Substitutions in a nanobody against a DUF2922 protein

The starting design was a nanobody modelled against a DUF2922 domain-containing protein from Lachnospiraceae. All structures and binding outcomes here were computed, not measured.

Target sequence: MEITKRSLVLVFGTPAGKEETITISNPGESLEGTQIKAVMDTVLATGAVGEKSAVDSIVGAKYVIQQVDEVNLEQA

Starting design: QVQLVESGGGSVQPGGSLRLSCVVSGYTSNPYAMGWFRQVPGKGLEWVSGILVRDGRAYYADSVKGRFTISQDNAKNTVYLQMNSLKPEDTAMYYCAAFFMRGSPYELDLYWGKGTQVTVSS

Predicted complex (target, then binder):
């Protein structure tokens, strides 16, 4: 059993009331809430969330964990 | 392997100026964005300034607007923070961070520097 990926997903709101996400694929050490908030503030201030509408609010953040359990098909 | 190294921190009196530098190395493409963050002892991390690398648009937290200027020199892979009219409340460890696109504008790699101390006191 092995955790193969841990991502930090940042969830933002748009003026239209929809949600947009940005994923930090290499969060490294666990960021605390204030560090994550500071990163999200950078995204809000720059408005640079893809080609559609800019995000205008913070909804939340979450870690998403992928785990892979390989099955040994040659087990003797 | 991406590395960020900050420099330019130090001690100054209120009203003084400092210029921080952040040198980025070990990447194969330009960052999408760069930012400066700070952490005051006993408080959480605070965003200070950011720059969009492609077009150079700069952004600032309200607490530093008019006093700090972020800029870049892509030929030297360096981002600067010019800090003027420094106040005791600007005392903090200052960190540089870089955001790299990972095949999509919605998926980023984030790298941090080790920080440089800024102390403003009389």
């Amino acid at each position: 059993m092995e955790i193969t990926k841990r991502s930090l997903v940042l969830v933002f709101g748009t003026p239209a009331g929809k949600e947009e996400t940005i994923t930090i694929s290499n969060p490294g050490e666990s960021l605390e809430g204030t560090q994550i908030k500071a990163v999200m503030d950078t995204v809000l201030a720059t408005g640079a969330v893809g080609e559609k509408s800019a995000v205008d609010s913070i909804v939340g953040a979450k870690y998403v964990i992928q785990q892979v359990d390989e099955v040994n098909l040659e087990q003797a | 392997q991406v590395q960020l190294v900050e420099s330019g921190g130090g001690s100054v009196q209120p009203g003084g100026s400092l210029r921080l530098s952040c040198v980025v190395s070990g990447y194969t493409s330009n960052p999408y964005a760069m930012g400066w963050f700070r952490q005051v002892p006993g408080k959480g991390l605070e965003w200070v300034s950011g720059i969009l690398v492609r077009d150079g648009r700069a952004y600032y937290a309200d607490s530093v607007k008019g006093r700090f200027t972020i800029s870049q020199d892509n030929a030297k892979n360096t981002v600067y923070l010019q800090m003027n009219s420094l106040k005791p409340e600007d005392t903090a460890m200052y960190y540089c961070a870089a955001f790299f696109m990972r095949g999509s504008p919605y998926e980023l790699d984030l790298y941090w520097g080790k920080g440089t101390q800024v102390t403003v006191s009389s």

Numbering runs sequentially along each chain. The binder's CDR3 paired backbone to backbone with the target's strand around Thr23. Its framework residues Phe37, Leu45, Trp47 and Trp112 lay against the target's helix, while CDR1 and CDR2 reached the helix end near target Thr46 and Ala48. This design was the first reference, the best so far against which each variant was compared.

The first variant had asparagine in place of Tyr59, lysine in place of Pro105 and methionine in place of Leu108. Tyr59 had touched target Ala45 and Thr46, Pro105 nothing steadily, and Leu108 target Ile22 and Ile24. So edited, the binder was predicted to bind about as strongly. Asn59 lost Thr46, Met108 lost Ile24 and Lys105 only grazed the target. The backbone pairing survived, perhaps cushioning the losses. The reference stood.

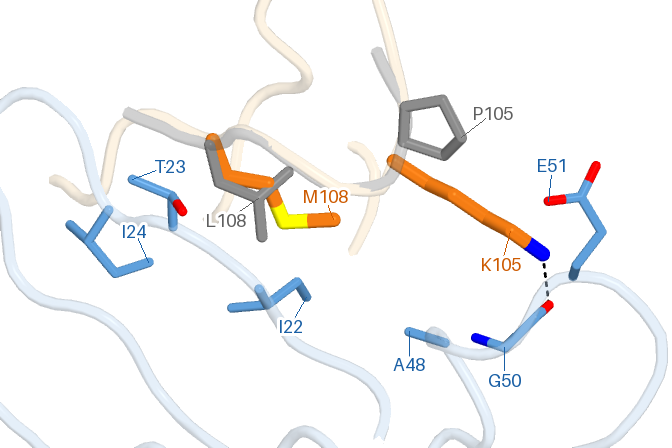
Met108 and Lys105 near target Ile22, Ile24 and Glu51, with old side chains gray, new ones orange and target residues blue. These views use one predicted model apiece and draw its polar contacts as dashes; some don't hold up in repeat predictions, and the text doesn't count them.

Next came leucine in place of Ala33, serine in place of Tyr59 and tryptophan in place of Glu107. Ala33 had made no steady contact, Tyr59 had hydrogen-bonded to the backbone of target Thr46, and Glu107 to target Ser25. According to the prediction, the binder now held the target better. Leu33 met target Thr42, Val43 and Thr46, Ser59 bonded to the Ala45 backbone, and Trp107 covered Thr23 and Ser25. Added nonpolar burial plausibly helped. All three were carried forward.

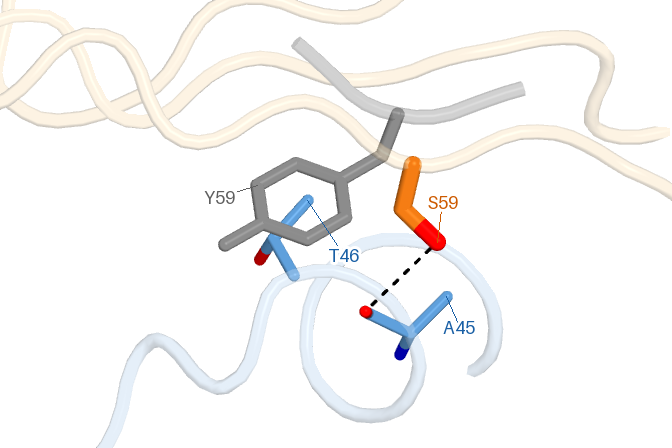
Serine in place of Tyr59, beside target Ala45 and Thr46.

Arginine in place of Tyr106 was then combined with tyrosine in place of Leu108. Both old residues had paired with the target strand, and Leu108 had touched its Ile22 and Ile24. The binder bearing these substitutions was predicted to engage more tightly than the reference. Arg106 added a hydrogen bond to target Thr21, and Tyr108 kept Ile22. Either the bond or the larger ring may have helped, and both substitutions entered the reference.

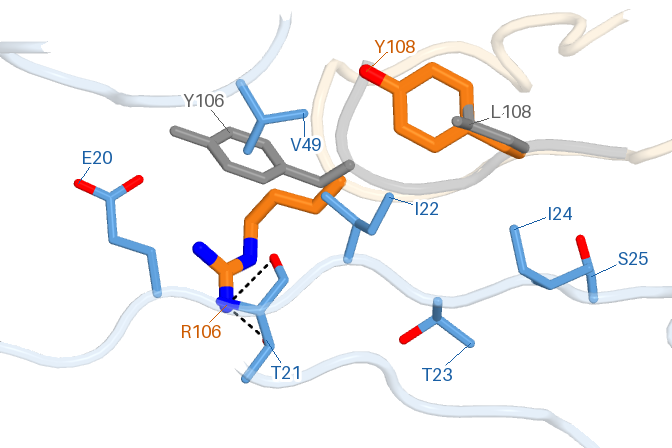
Tyr108 and Arg106 along target Thr21 to Ser25.

The fourth variant had serine in place of Asp55, histidine in place of Arg106 and glutamate in place of Trp107. Asp55 had lacked steady contacts, Arg106 had bonded to target Thr21, and Trp107 had covered Thr23 and Ser25. These probably left modelled binding about as tight. His106 lost the Thr21 bond, Glu107 bonded to Ser25, and Ser55 stayed clear. Neither Arg106 nor Trp107 seemed essential, though the reference retained them.

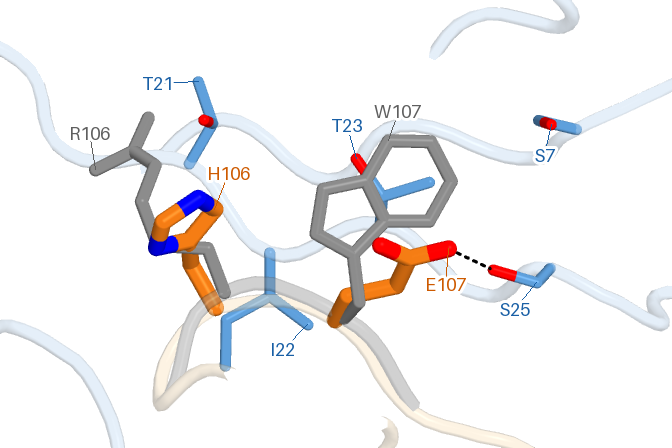
His106 and Glu107 near target Thr21, Thr23 and Ser25.

Isoleucine in place of Tyr32 followed, with proline in place of Gly50 and glycine in place of Arg102. Tyr32 had rested on target Ala48 and bonded to its backbone, Gly50 had grazed target Thr42 and Thr46, and Arg102 had grazed Ser25. On this prediction, binding would be far weaker. No reliable pose emerged to explain why, although proline may have distorted the binder's strand. The variant was dropped.

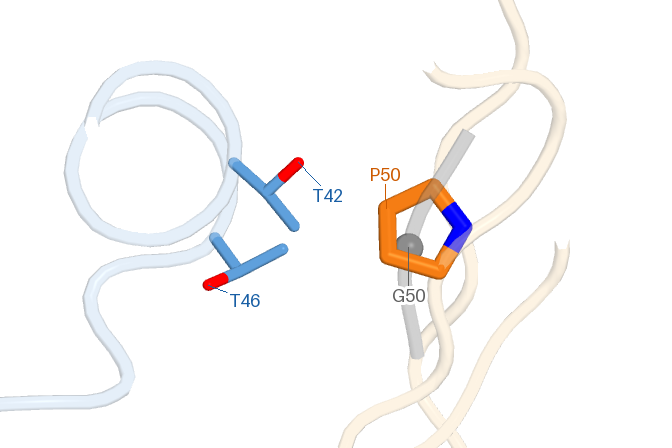
Proline in place of binder Gly50, with target Thr42 and Thr46.

The sixth variant had phenylalanine in place of Arg102, which had brushed target Ser25, and tryptophan in place of Tyr108, which had contacted target Ile22. With these swapped in, predicted binding resembled the reference's. Phe102 still only brushed Ser25. Trp108 added target Ile24, Val43 and Val49, but binder Leu110 lost Ile24, possibly offsetting the gain. Neither was kept.

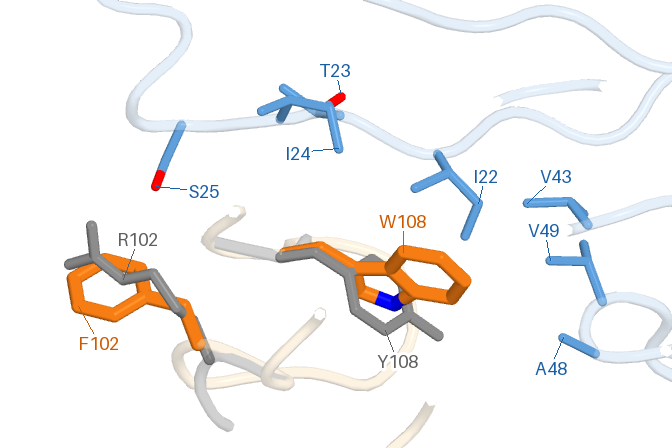
Trp108 and Phe102 with target Ile22, Ile24, Ser25, Val43 and Val49.

Then came proline in place of Thr28, valine in place of Met34 and leucine in place of Phe99. Only Phe99 had steadily touched the target, at Val39. Edited this way, the binder was expected to bind more strongly. Pro28 and Val34 made no steady contact and Leu99 only light ones, but binder Leu33 gained target Val43 and Ala48, and binder Arg57 bonded to the Thr46 backbone. The benefit may have been indirect, through reseated loops. This became the reference.

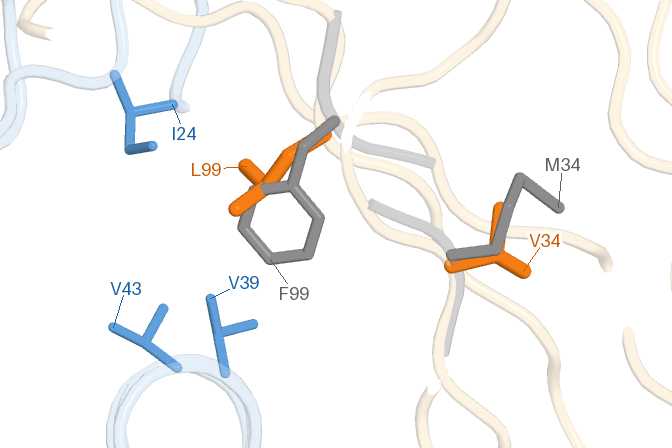
Leu99 and Val34 with target Ile24, Val39 and Val43.

The eighth variant had tyrosine in place of Gly50, threonine in place of Ile51 and isoleucine in place of Pro105. The first two old residues had grazed the target helix, and Pro105 target Ile22. According to the prediction, the binder held the target far worse. Tyr50 reached target Thr42, Ala45 and Thr46, Ile105 met Glu51, and Thr51 lost contact. Binder Tyr32 and Leu33 both lost packing, suggesting that the new ring crowded the helix. The reference stood.

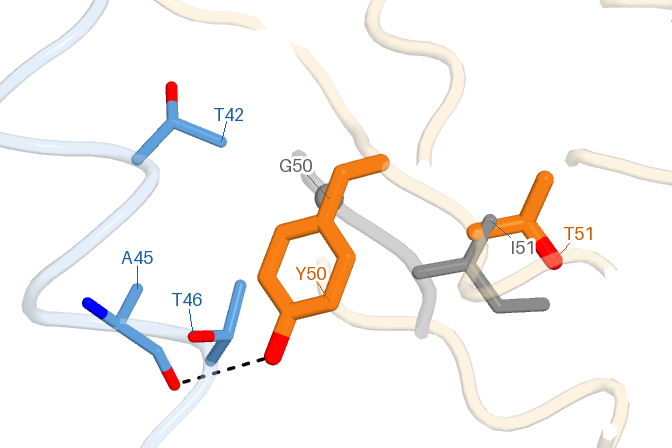
Binder Tyr50 and Thr51 with target Thr42, Ala45 and Thr46.

Alanine in place of Leu33 was tried with histidine in place of Arg106 and leucine in place of Tyr108. Leu33 had touched target Thr42, Val43, Thr46 and Ala48, while the others had paired with the strand. The binder bearing them was predicted to engage far less tightly. Strand pairing persisted, but Ala33 made no steady contact, a likely contributor to the loss. None was kept.

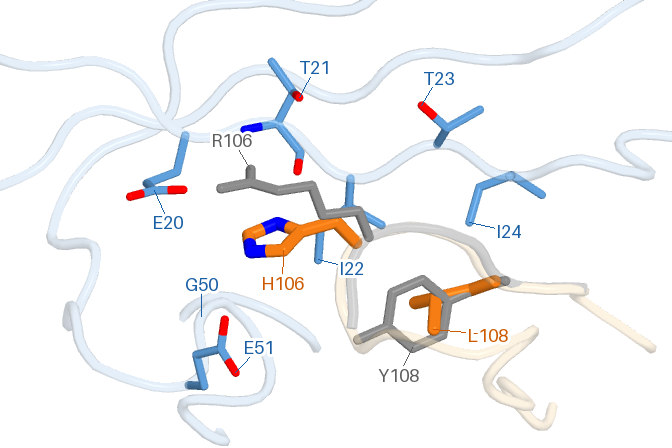
Leu108 and His106 along target Thr21 to Ile24.

The tenth variant had threonine in place of Ser59, valine in place of Asp109 and threonine in place of Leu110. Ser59 had bonded to target Ala45, Asp109 had touched Asn26, and Leu110 had lain against Ile24 and Val39. These probably left modelled binding far looser, and were dropped. Without a dependable pose the cause was unclear, though a small, polar Thr110 might suit that hydrophobic patch poorly.

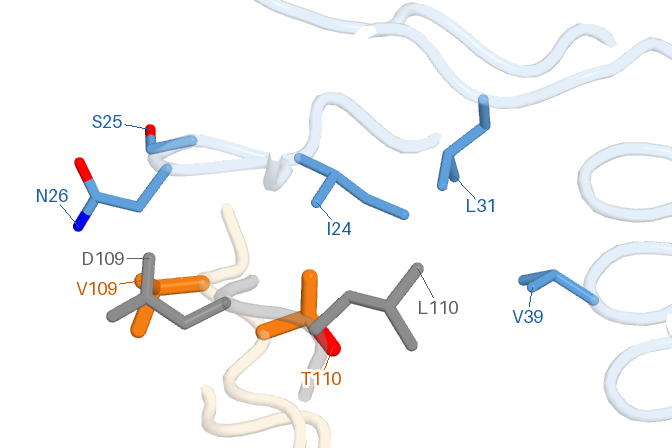
Thr110 and Val109 with target Ile24, Asn26 and Val39.

Next were isoleucine in place of Leu33 and lysine in place of Leu52. Both leucines had contacted target Thr46 and Ala48, and Leu33 also Thr42 and Val43. On this prediction, binding would be little different. Ile33 kept Val43 and Ala48, and Lys52 kept Ala48. Several Thr46 contacts vanished, but the remaining nonpolar packing apparently sufficed. The reference stood.

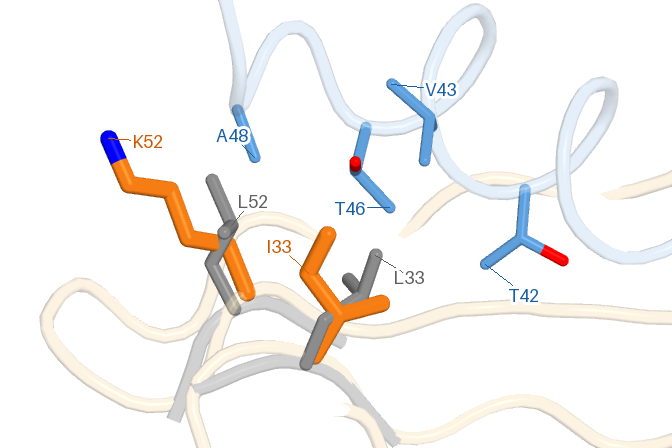
Ile33 and Lys52 with target Thr42, Val43, Thr46 and Ala48.

The twelfth variant had alanine in place of Leu33, which had covered the helix end, and glycine in place of Tyr108, which had contacted target Ile22. With these swapped in, the binder ended up far weaker in the prediction. Both positions lost their packing, and new hydrogen bonds to target Ser25 apparently could not compensate. The pair was discarded.

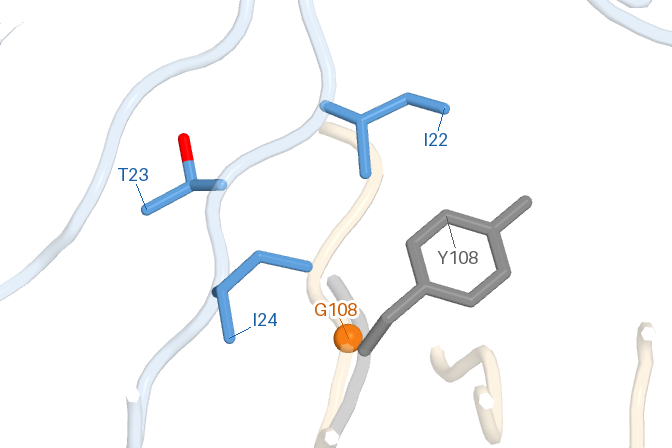
Glycine in place of Tyr108, beside target Ile22, Thr23 and Ile24.

Serine in place of Tyr32 was paired with lysine in place of Leu52. Both old residues had rested on target Ala48, and Leu52 also on Thr46. So edited, the binder was predicted to bind less strongly. Ser32 lost the hydrogen bond and scarcely reached Ala48, which Lys52 still touched. Since Lys52 had been tolerated earlier, losing the tyrosine was the likelier cause. Neither was kept.

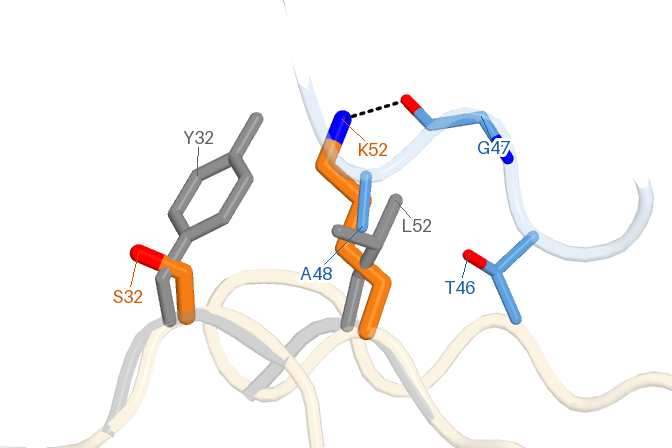
Lys52 and Ser32 with target Thr46, Gly47 and Ala48.

The fourteenth variant had alanine in place of Leu33, on the target helix, and valine in place of Trp107, on target Thr23. According to the prediction, it held the target far worse and was dropped. Ala33 again lost contact and Val107 only skimmed the strand, while binder Arg106 gained a salt bridge to target Glu20. Trp107 had been replaceable before, so suspicion fell mainly on Ala33.

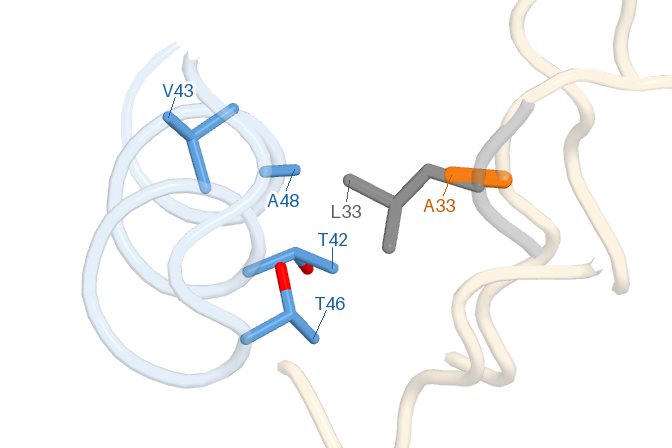
Alanine in place of Leu33, facing target Thr42, Val43, Thr46 and Ala48.

Then came lysine in place of Tyr32, leucine in place of Ile51 and lysine in place of Leu52, all previously touching target Thr46 or Ala48. The binder bearing them was predicted to engage less tightly. Lys32 kept both interactions with Ala48, Leu51 grazed Thr46, and Lys52 kept only Ala48. These contacts explained little, though a flexible lysine may replace a rigid ring poorly. The reference stood.

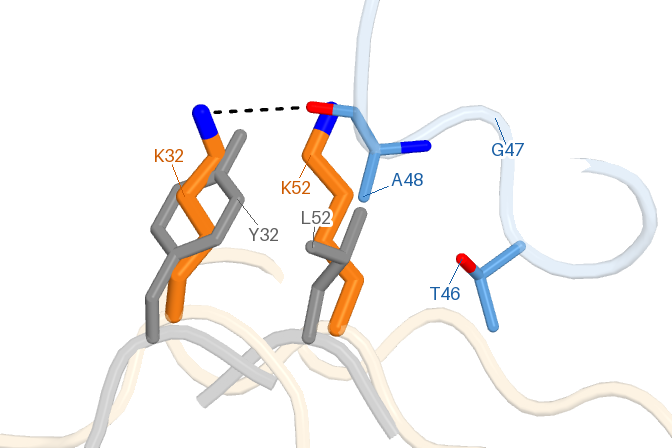
Lys52 and Lys32 with target Thr46, Gly47 and Ala48.

The sixteenth variant had tyrosine in place of Ser59, histidine in place of Arg106 and leucine in place of Tyr108. Ser59 had bonded to target Ala45, and the others had paired with the strand. These probably left modelled binding far looser. Pairing persisted and Tyr59 bonded to target Thr46, but binder Leu33 lost Val43 and Ala48, and binder Arg57 lost its Thr46 bond. With His106 tolerated earlier, Tyr59 or Leu108 seemed likelier to be responsible. None was kept.

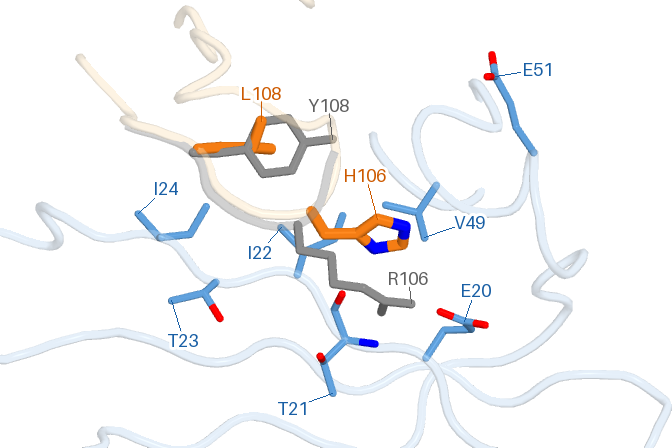
Leu108 and His106 with target Thr21, Ile22, Ile24 and Val49.

The best design was therefore the seventh variant, carrying Pro28, Leu33, Val34, Ser59, Leu99, Arg106, Trp107 and Tyr108. It was predicted to bind far better than the start, with moderate confidence in its interface.

Final design: QVQLVESGGGSVQPGGSLRLSCVVSGYPSNPYLVGWFRQVPGKGLEWVSGILVRDGRASYADSVKGRFTISQDNAKNTVYLQMNSLKPEDTAMYYCAALFMRGSPRWYDLYWGKGTQVTVSS

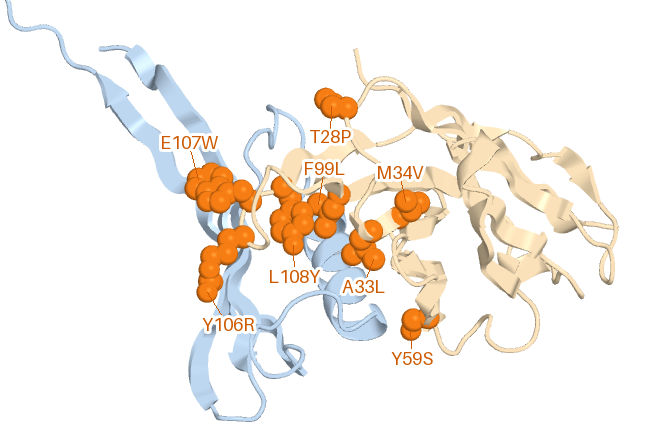
The whole final complex, with the target pale blue, the binder pale orange and side chains differing from the start as orange spheres.

The predictions favored a binder that paired CDR3 with target Thr23 and Ser25 while covering the helix with hydrophobic and aromatic framework residues. On the binder, they favored leucine or isoleucine at 33 against target Val43 and Ala48, tyrosine at 32, a small serine at 59, an aromatic at 108 over target Ile22, and leucine at 110 over Ile24 and Val39. Positions 52, 106 and 107 appeared more forgiving. Alanine at 33, any tested replacement of Tyr32, and proline or tyrosine at 50 looked best avoided, although every substitution was tested in combination and none was isolated.